# Reading an acidic, basic and greasy surface: a small helical binder against an HPt domain

## The target and its site

The target is an HPt domain-containing protein from an unclassified member of the Betaproteobacteria. HPt domains typically relay phosphate groups between proteins in bacterial signalling.

Target sequence: MRMKIRLEVEPSLKELVPDFLENRRRDLERMRQALQAGDLAAIRDVGQNIRCFSRVYGFDDLTALGEEIRCAADECSTMRIVSLQGKLADYLSRVEIG

The binder is a minibinder of 85 residues.

Starting binder sequence: MPSGRPLTDEELEEIVDRVVRRLARKSPALTEAILANLYRMGRRFLRVGRAEGEPLDDPEEVEAEVERFLSDAAAEALDAARRRQ

Backbone model:
């Protein structure tokens, strides 16, 4: 049984969190496709996007993941990108809106 | 190169309002509810930047940053709305 990650968010943004999460799942798919294509610039853009939106919502763990993805792309570290892809997929599968 | 003084809260609010109004004109599909949330997100974007030490002292630079962020946020909101049809 995997522990769920409960997201806390400012009440005025709470109704937007389902769409926010769906957009992050689409970012994960973009990351997978970019990695298969060797498109490190696209992976960097995904990391930046995740970081920027997540910090506004106050989701610190997801913000940190986005920053790690961006840094791994800048370093051209394919092994780290694959690892971070797995971490992002796991994180997104475990979240629920509190 | 010299920066100006830090922008006042009033000036920052006017930047966010100007950007949101521009987005509303460019995309009539943005509902009043989405626009209200974009305004709220823009204010929070600047609050987070200031808390992290950004000087927020060049109005053109600040407006460009806000517009870039809110343009992306608007695009995501429209995509989400299309998915719900």
């Amino acid at each position: 049984m995997r522990m769920k990650i409960r997201l806390e968010v400012e009440p005025s943004l709470k109704e937007l969190v389902p769409d926010f999460l769906e957009n992050r799942r689409r970012d994960l798919e973009r990351m997978r496709q970019a990695l298969q294509a060797g498109d490190l610039a696209a992976i960097r853009d995904v990391g930046q996007n995740i970081r920027c939106f997540s910090r506004v919502y106050g989701f610190d763990d997801l913000t940190a993941l986005g920053e790690e993805i961006r840094c791994a792309a800048d370093e051209c570290s394919t092994m780290r990108i694959v690892s971070l892809q797995g971490k992002l997929a796991d994180y997104l599968s475990r979240v629920e809106i509190g | 190169m010299p920066s100006g003084r830090p922008l006042t809260d009033e000036e920052l609010e006017e930047i966010v309002d100007r950007v949101v109004r521009r987005l509303a004109r460019k995309s009539p599909a943005l509902t009043e509810a989405i626009l209200a949330n974009l305004y709220r997100m823009g204010r929070r974007f600047l609050r987070v930047g200031r808390a992290e030490g950004e000087p927020l002292d060049d109005p053109e630079e600040v407006e460009a940053e806000v517009e870039r962020f809110l343009s992306d946020a608007a695009a995501e909101a429209l995509d989400a709305a299309r998915r719900r049809q």

No bench measurements inform this account: the structures and the binding outcomes are all computational predictions.

The site lies mostly on the target's helices and mixes three kinds of surface. Target residues L13, L16, C52, F53 and V56 offer greasy contacts. E10, E15, D19, E22 and D27 carry negative charge, while R24, R26 and R55 carry positive charge. The binder meets this surface with its second and third helices. From helix 2, M41 and F45 lie against F53 and V56, R44 pairs with E10, and E52 pairs with R55. From helix 3, F69 covers F53 and V56, E76 reaches N23, R24 and N49, and R84 pairs with D19. This design is the first baseline, and each round below is compared with the best design so far.

## The surface around R55

The first round makes the mutation V to A at position 48, on binder helix 2. The variant is thought to leave this binder less able to bind the target. Both V48 and its replacement A48 rest against target R55, and binder E52 even gains contacts with R55 and R51. The likeliest cost is the smaller greasy surface of alanine, though the contacts alone do not show a loss. The baseline stays as it was.

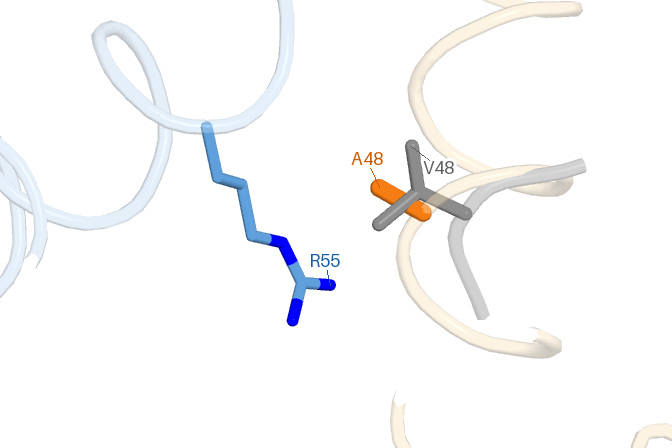
V to A at position 48, with the old side chain in gray, the new one in orange and target residue R55 in blue. In every panel, a dashed line is a polar contact in that particular model; the text goes by what most predictions agree on, which may be fewer bonds.

The next round turns to E to A at position 52, further along helix 2. This binder is predicted to underperform the baseline in binding the target. E52 forms a salt bridge with target R55, and alanine has no charge with which to replace it. The model does not settle on a reliable placement for the variant, so its new contacts cannot be read. The mutation is not kept.

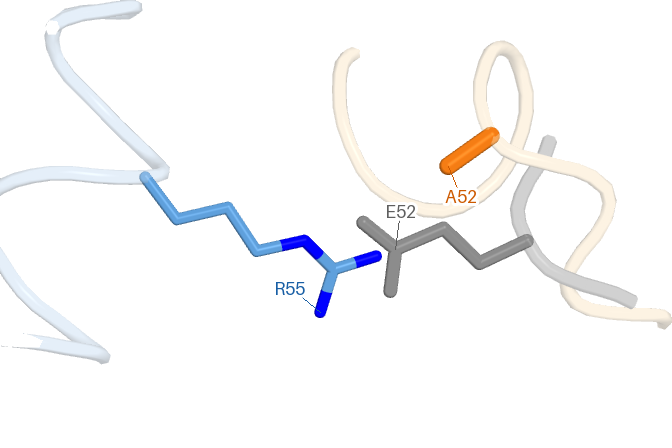
E to A at position 52, shown beside target residue R55.

## The D19 edge and the outer faces

Here the mutation is A to N at position 80, on helix 3. Its predicted effect on binding is neutral. A80 only grazes target D19, whereas N80 lies firmly against it. Meanwhile binder R83 loses its hydrogen bond to target N23, which may offset the gain. The baseline is unchanged.

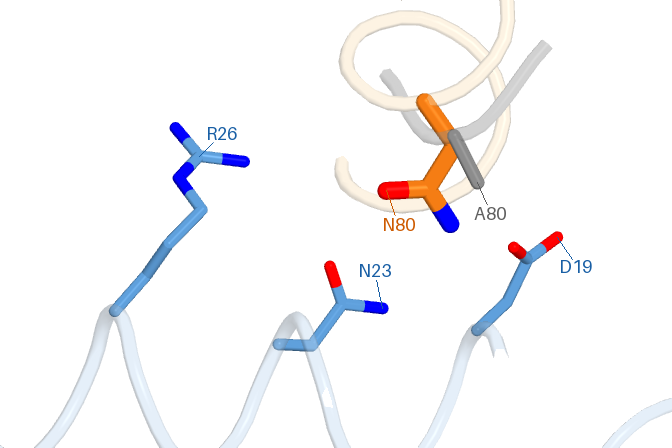
A to N at position 80, with target residues D19, N23 and R26.

Y to R at position 39, on helix 2, comes next. The expected consequence for complex formation with the target is a gain. Neither Y39 nor R39 holds a steady contact with the target. The one recorded change is that binder M41 now also rests on target L16, and the same contact appeared with N80 without any predicted benefit. The contacts therefore leave the result largely unexplained. R39 is carried forward into the new baseline.

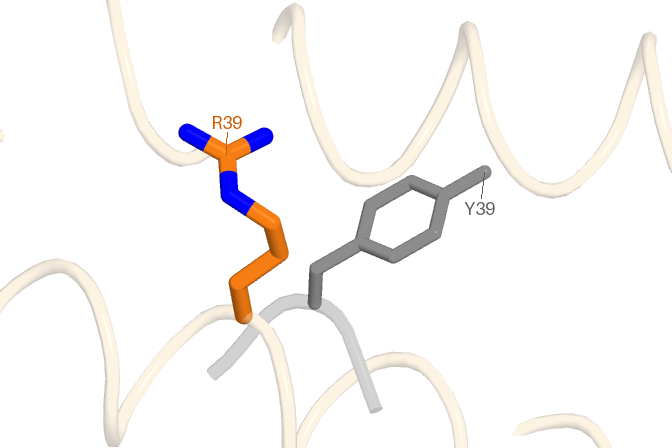
Y to R at position 39, where no target residue is close enough to be drawn.

The following round pairs two helix 3 mutations, A to R at position 64 and N in place of R at position 68. The double variant is thought to leave this binder just as able to bind the target. None of the old or new side chains keeps a steady contact with the target, which fits the flat result. Neither mutation is kept.

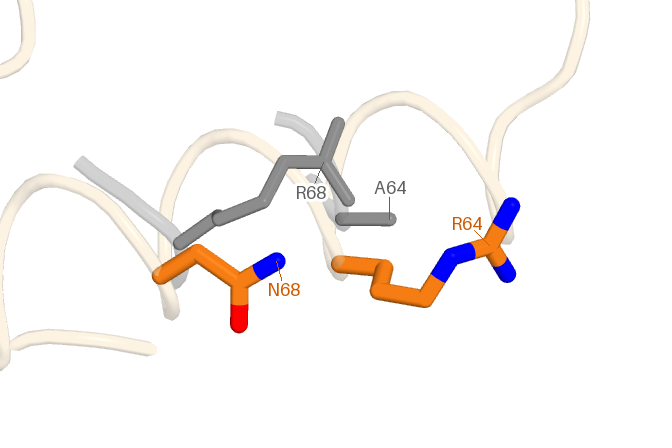
A to R at position 64 and R to N at position 68, with no target residue close enough to be drawn.

## The F53 and V56 surface

This round makes F to M at position 69, on helix 3. The variant is predicted to fall far behind the baseline in binding the target. F69 lies on target F53 and V56. Methionine is also greasy but lacks the aromatic ring, which may be what this surface rewards. No trustworthy pose emerges for the variant, so the lost contacts cannot be itemized. F69 stays.

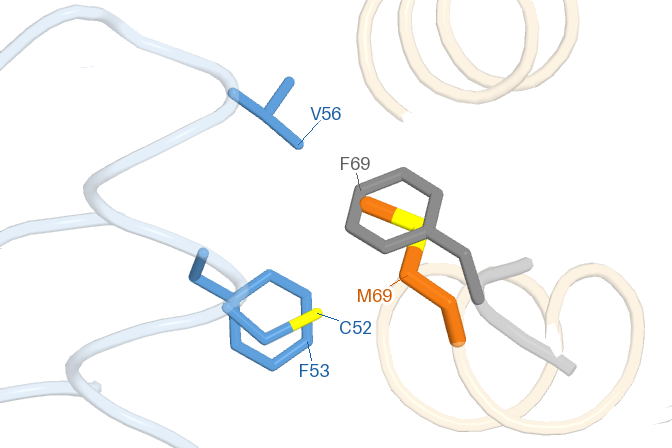
F to M at position 69, with target residues C52, F53 and V56.

Next is G to A at position 49, on helix 2. Its effect on binding is predicted to be neutral. Both G49 and A49 make only marginal contact with target R55, so the extra methyl group appears to matter little. The baseline keeps glycine.

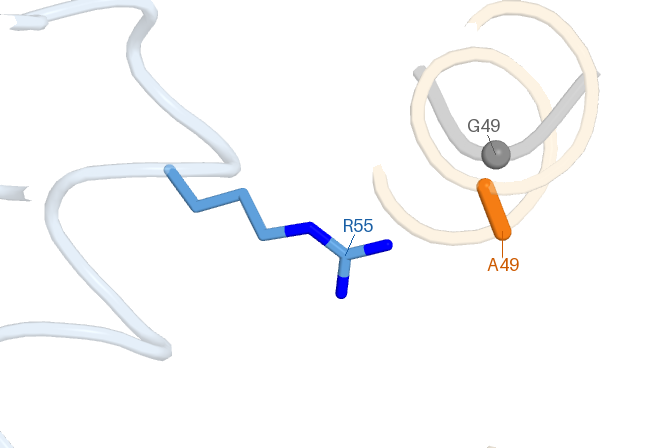
G to A at position 49, beside target residue R55.

F to M at position 69 now appears together with A to T at position 80. The computed consequence for complex formation with the target is a large loss. This time the pose is readable: M69 still lies on F53 and V56, and T80 lightly touches D19 and N23. Keeping the same neighbours is evidently not enough, and the missing aromatic ring remains a plausible reason. The pair cannot separate the two contributions, and neither mutation is kept.

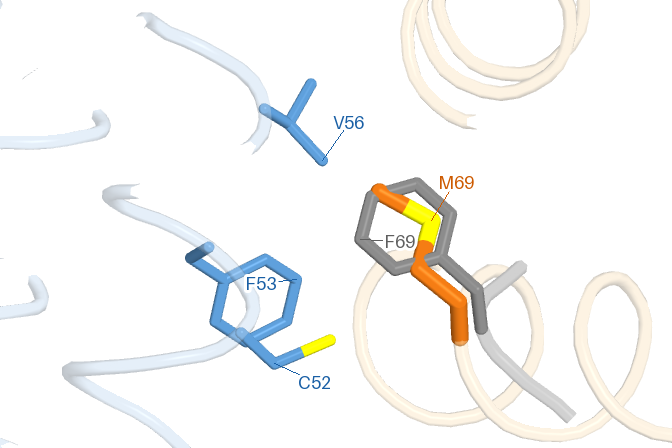
F to M at position 69, from the double variant, with target residues C52, F53 and V56.

## The polar cluster around N23

The next pair is V to I at position 48 and R to W at position 83, on helices 2 and 3. The double variant is thought to leave this binder far less able to bind the target. I48 holds the old contact with R55. R83 hydrogen-bonds to target N23, despite sitting near the like charge of R26. W83 lies on R26 but loses that hydrogen bond, a plausible part of the cost. A salt bridge from binder E54 to R55 also disappears. The blame cannot be divided, and the baseline stands.

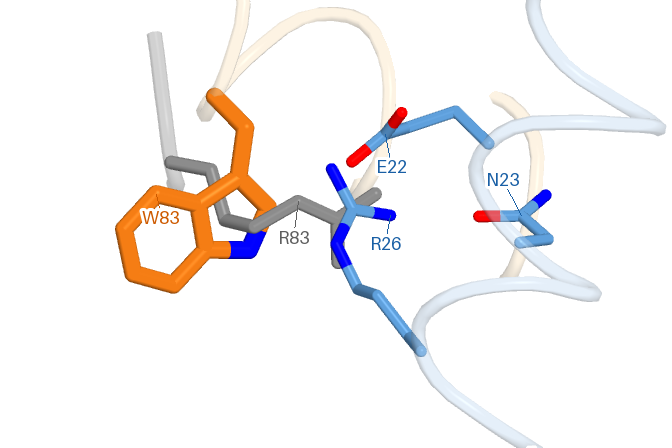
R to W at position 83, from the double variant, with target residues E22, N23 and R26.

Two acidic positions change together here: E to D at position 52 and E to S at position 76. The resulting binder is predicted to underperform the baseline by a wide margin. E52 pairs with R55. E76 hydrogen-bonds to target N23 and N49, pairs with R24 and rests on F53, at the price of lying near the like charge of D27. Serine is shorter and uncharged, so it cannot replace the salt bridge to R24. Aspartate keeps its charge on a shorter side chain. The variant has no dependable pose, and the two effects remain entangled. Both glutamates stay.

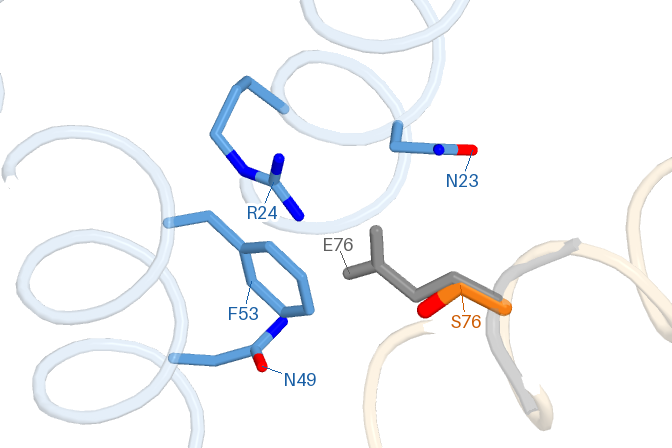
E to S at position 76, laid onto the pose of the earlier design, with target residues N23, R24, N49 and F53.

## From E15 and S12 to the binder's outer face

This round combines A to Q at position 33 with V to A at position 48, both on helix 2. The predicted effect on binding is positive. A33 has no steady target contact, while Q33 lightly touches target E15, a polar side chain meeting a charged one. A48 still rests on R55, and E52 adds packing there to its salt bridge. Alanine at 48 looked unfavorable alone, but that was before R39 was in place, so either Q33 or the changed background could account for the difference. Q33 and A48 both join R39 in the new baseline.

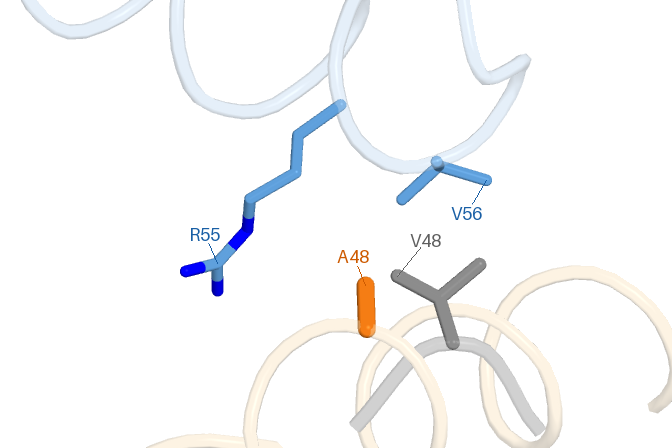
V to A at position 48, from the double variant, with target residues R55 and V56.

G to A at position 49 returns, now with A to I at position 75 on helix 3. The modelled consequence for complex formation with the target is no real difference. A49 still only brushes R55, and neither A75 nor I75 makes a steady contact. The baseline is retained.

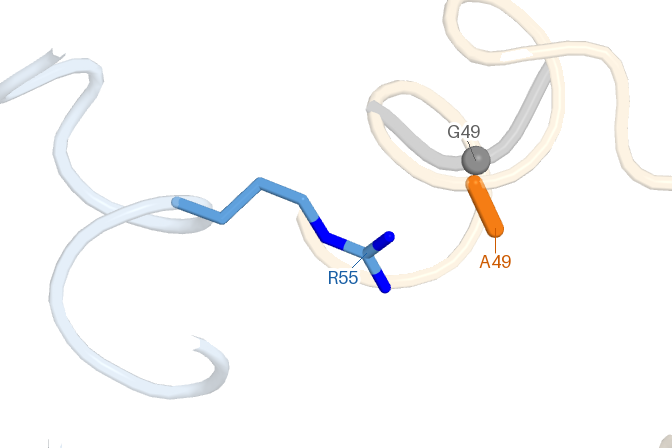
G to A at position 49, from the double variant, beside target residue R55.

Next come R to L at position 40, on helix 2, and A to H at position 80, on helix 3. Together they are thought to leave this binder less able to bind the target. R40 lies on target S12, and L40 covers both S12 and L13. H80 stays against D19, as A80 does in this baseline. The added greasy contact may not repay the lost positive charge on this partly acidic surface. Contacts from F45 to V56 and from R83 to N23 also vanish. Neither mutation is kept.

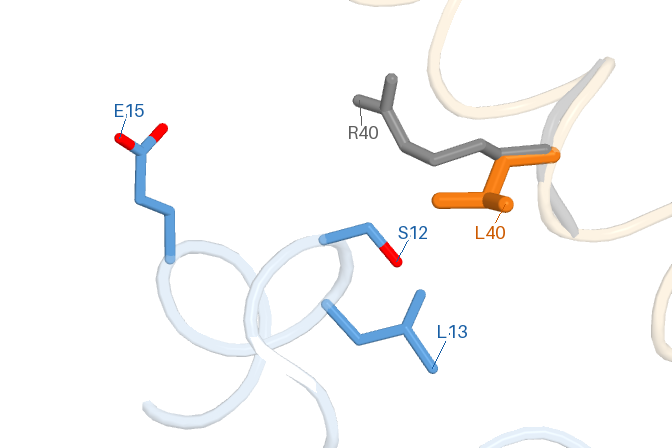
R to L at position 40, from the double variant, with target residues S12, L13 and E15.

R to A at position 21 tests helix 1. This binder is predicted to match the baseline in binding the target. Neither side chain has a steady target contact, consistent with a position outside the interface. Arginine remains.

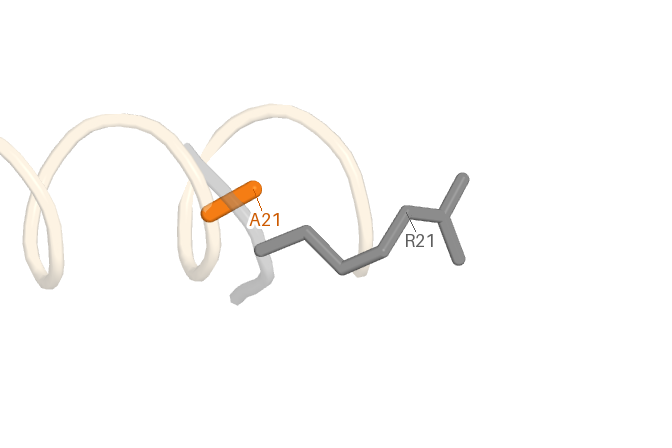
R to A at position 21, where no target residue is close enough to be drawn.

## The helix 2 contacts with V56, R55 and L16

The next mutations are F to I at position 45 and A to Q at position 48. Their combined effect on binding is predicted to be strongly negative. I45 still rests on target V56, but without an aromatic ring. The side chain of Q48 gains a hydrogen bond to the backbone of R55, yet M41 loses F53 and E52 loses its packing on R55. One new polar contact apparently does not compensate, though the pair leaves each share unknown. F45 and A48 stay.

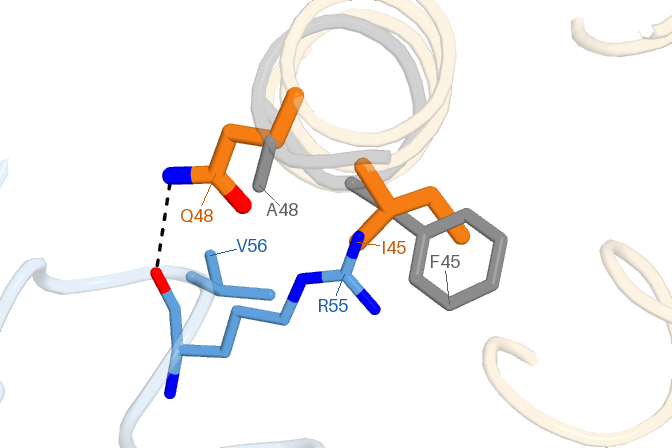
F to I at position 45 and A to Q at position 48, with target residues R55 and V56.

N to L at position 37 follows. The expected consequence for complex formation with the target is a loss. N37 and L37 both lie against target L16, so a greasier match there brings no predicted benefit. Elsewhere F45 loses V56 and E76 loses its hydrogen bond to N49, which may explain the cost better than the local contact does. N37 remains in the baseline.

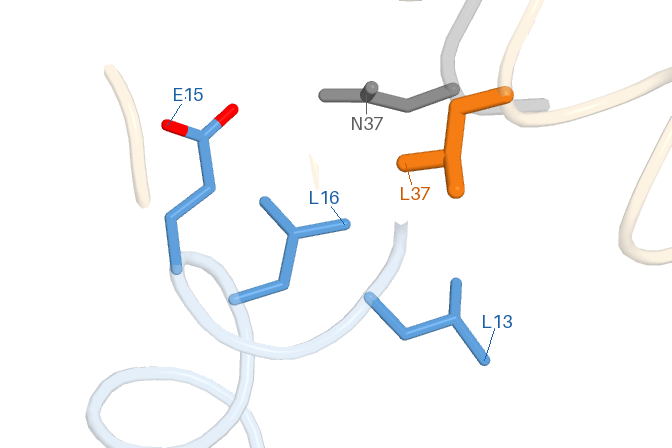
N to L at position 37, with target residues L13, E15 and L16.

Another helix 2 pair places P at position 32 in place of E, alongside G to A at position 49. The variant is thought to leave this binder just as able to bind the target. Proline often disturbs helices, but neither E32 nor P32 steadily touches the target, and A49 again only skims R55. The baseline does not change.

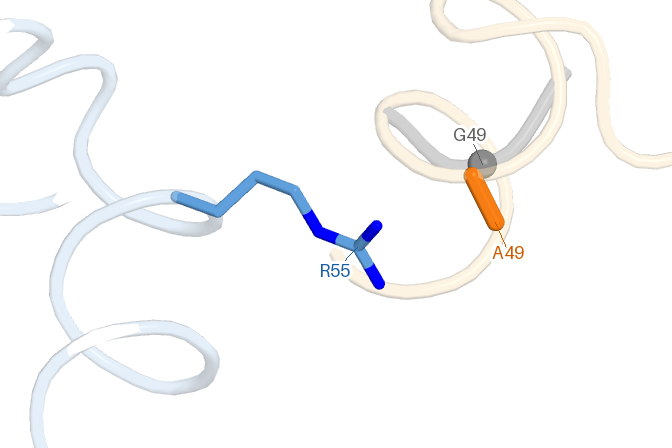
G to A at position 49, from the double variant, beside target residue R55.

## Between L16 and the F53 face

Here N to F at position 37 joins F to L at position 69. This binder is predicted to underperform the baseline severely. F37 still rests on L16. F69 covers target C52, F53 and V56, whereas the smaller, non-aromatic L69 keeps only F53. R40 also loses S12, and E76 loses its hydrogen bond to N49. The shrunken contact at 69 is a plausible contributor, not an isolated cause. Neither mutation is kept.

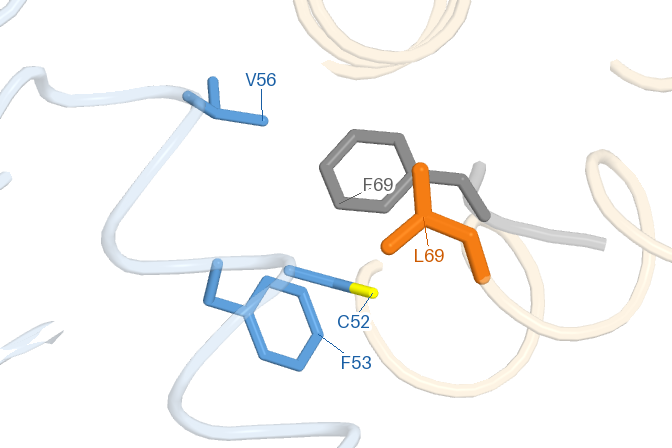
F to L at position 69, from the double variant, with target residues C52, F53 and V56.

D to N at position 72, on helix 3, is the next mutation. Its effect on binding is predicted to be neutral. Both D72 and N72 lie against target F53, so the negative charge seems dispensable here. The baseline keeps D72.

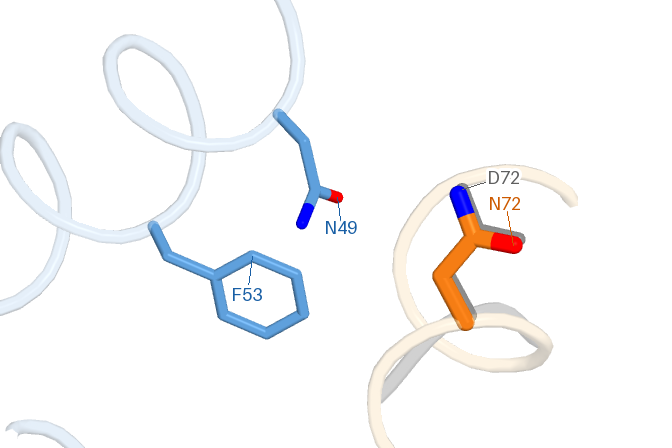
D to N at position 72, with target residues N49 and F53.

The best design overall therefore carries R39, Q33 and A48, and is predicted to bind far better than the starting binder.

Final binder sequence: MPSGRPLTDEELEEIVDRVVRRLARKSPALTEQILANLRRMGRRFLRAGRAEGEPLDDPEEVEAEVERFLSDAAAEALDAARRRQ

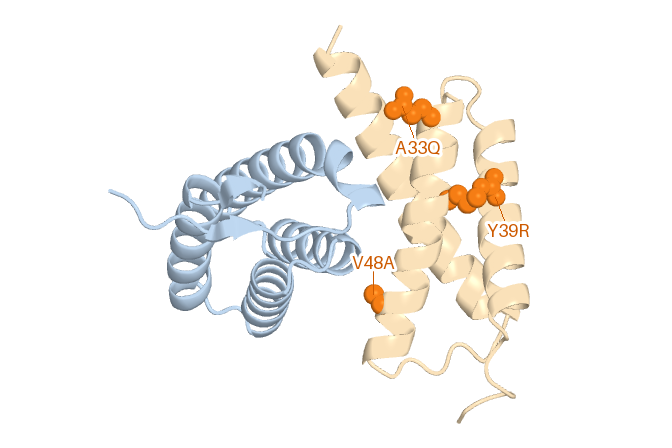
The whole final complex, with the target in pale blue, the binder in pale orange and the side chains that differ from the start as orange spheres.

## What this target wants from a binder

The predictions favor an aromatic side chain at binder position 69, over target C52, F53 and V56. Methionine fares far worse there alone, and both methionine and leucine do so within pairs. Phenylalanine at 45, facing V56, also looks worth keeping, though its only replacement came with a second mutation.

Around this greasy center, charge should complement charge. Glutamate at 52 suits R55, and its replacement by alanine is predicted to cost binding. Glutamate at 76 answers R24, N23 and N49, while R83 reaches N23; support for both rests on paired mutations. R44 facing E10 and R84 facing D19 follow the same logic but are untested.

Asparagine at 37 is favored over leucine, so adding grease beside L16 is best avoided. Arginine at 40 is a cautious preference. At 48, alanine works in the final combination, but its value seems to depend on its companions. Positions 49 and 72 tolerate the small changes tried, as does 80 with asparagine. Finally, R39 shows that a predicted gain can come from a residue with no steady target contact, so contacts alone are an incomplete guide.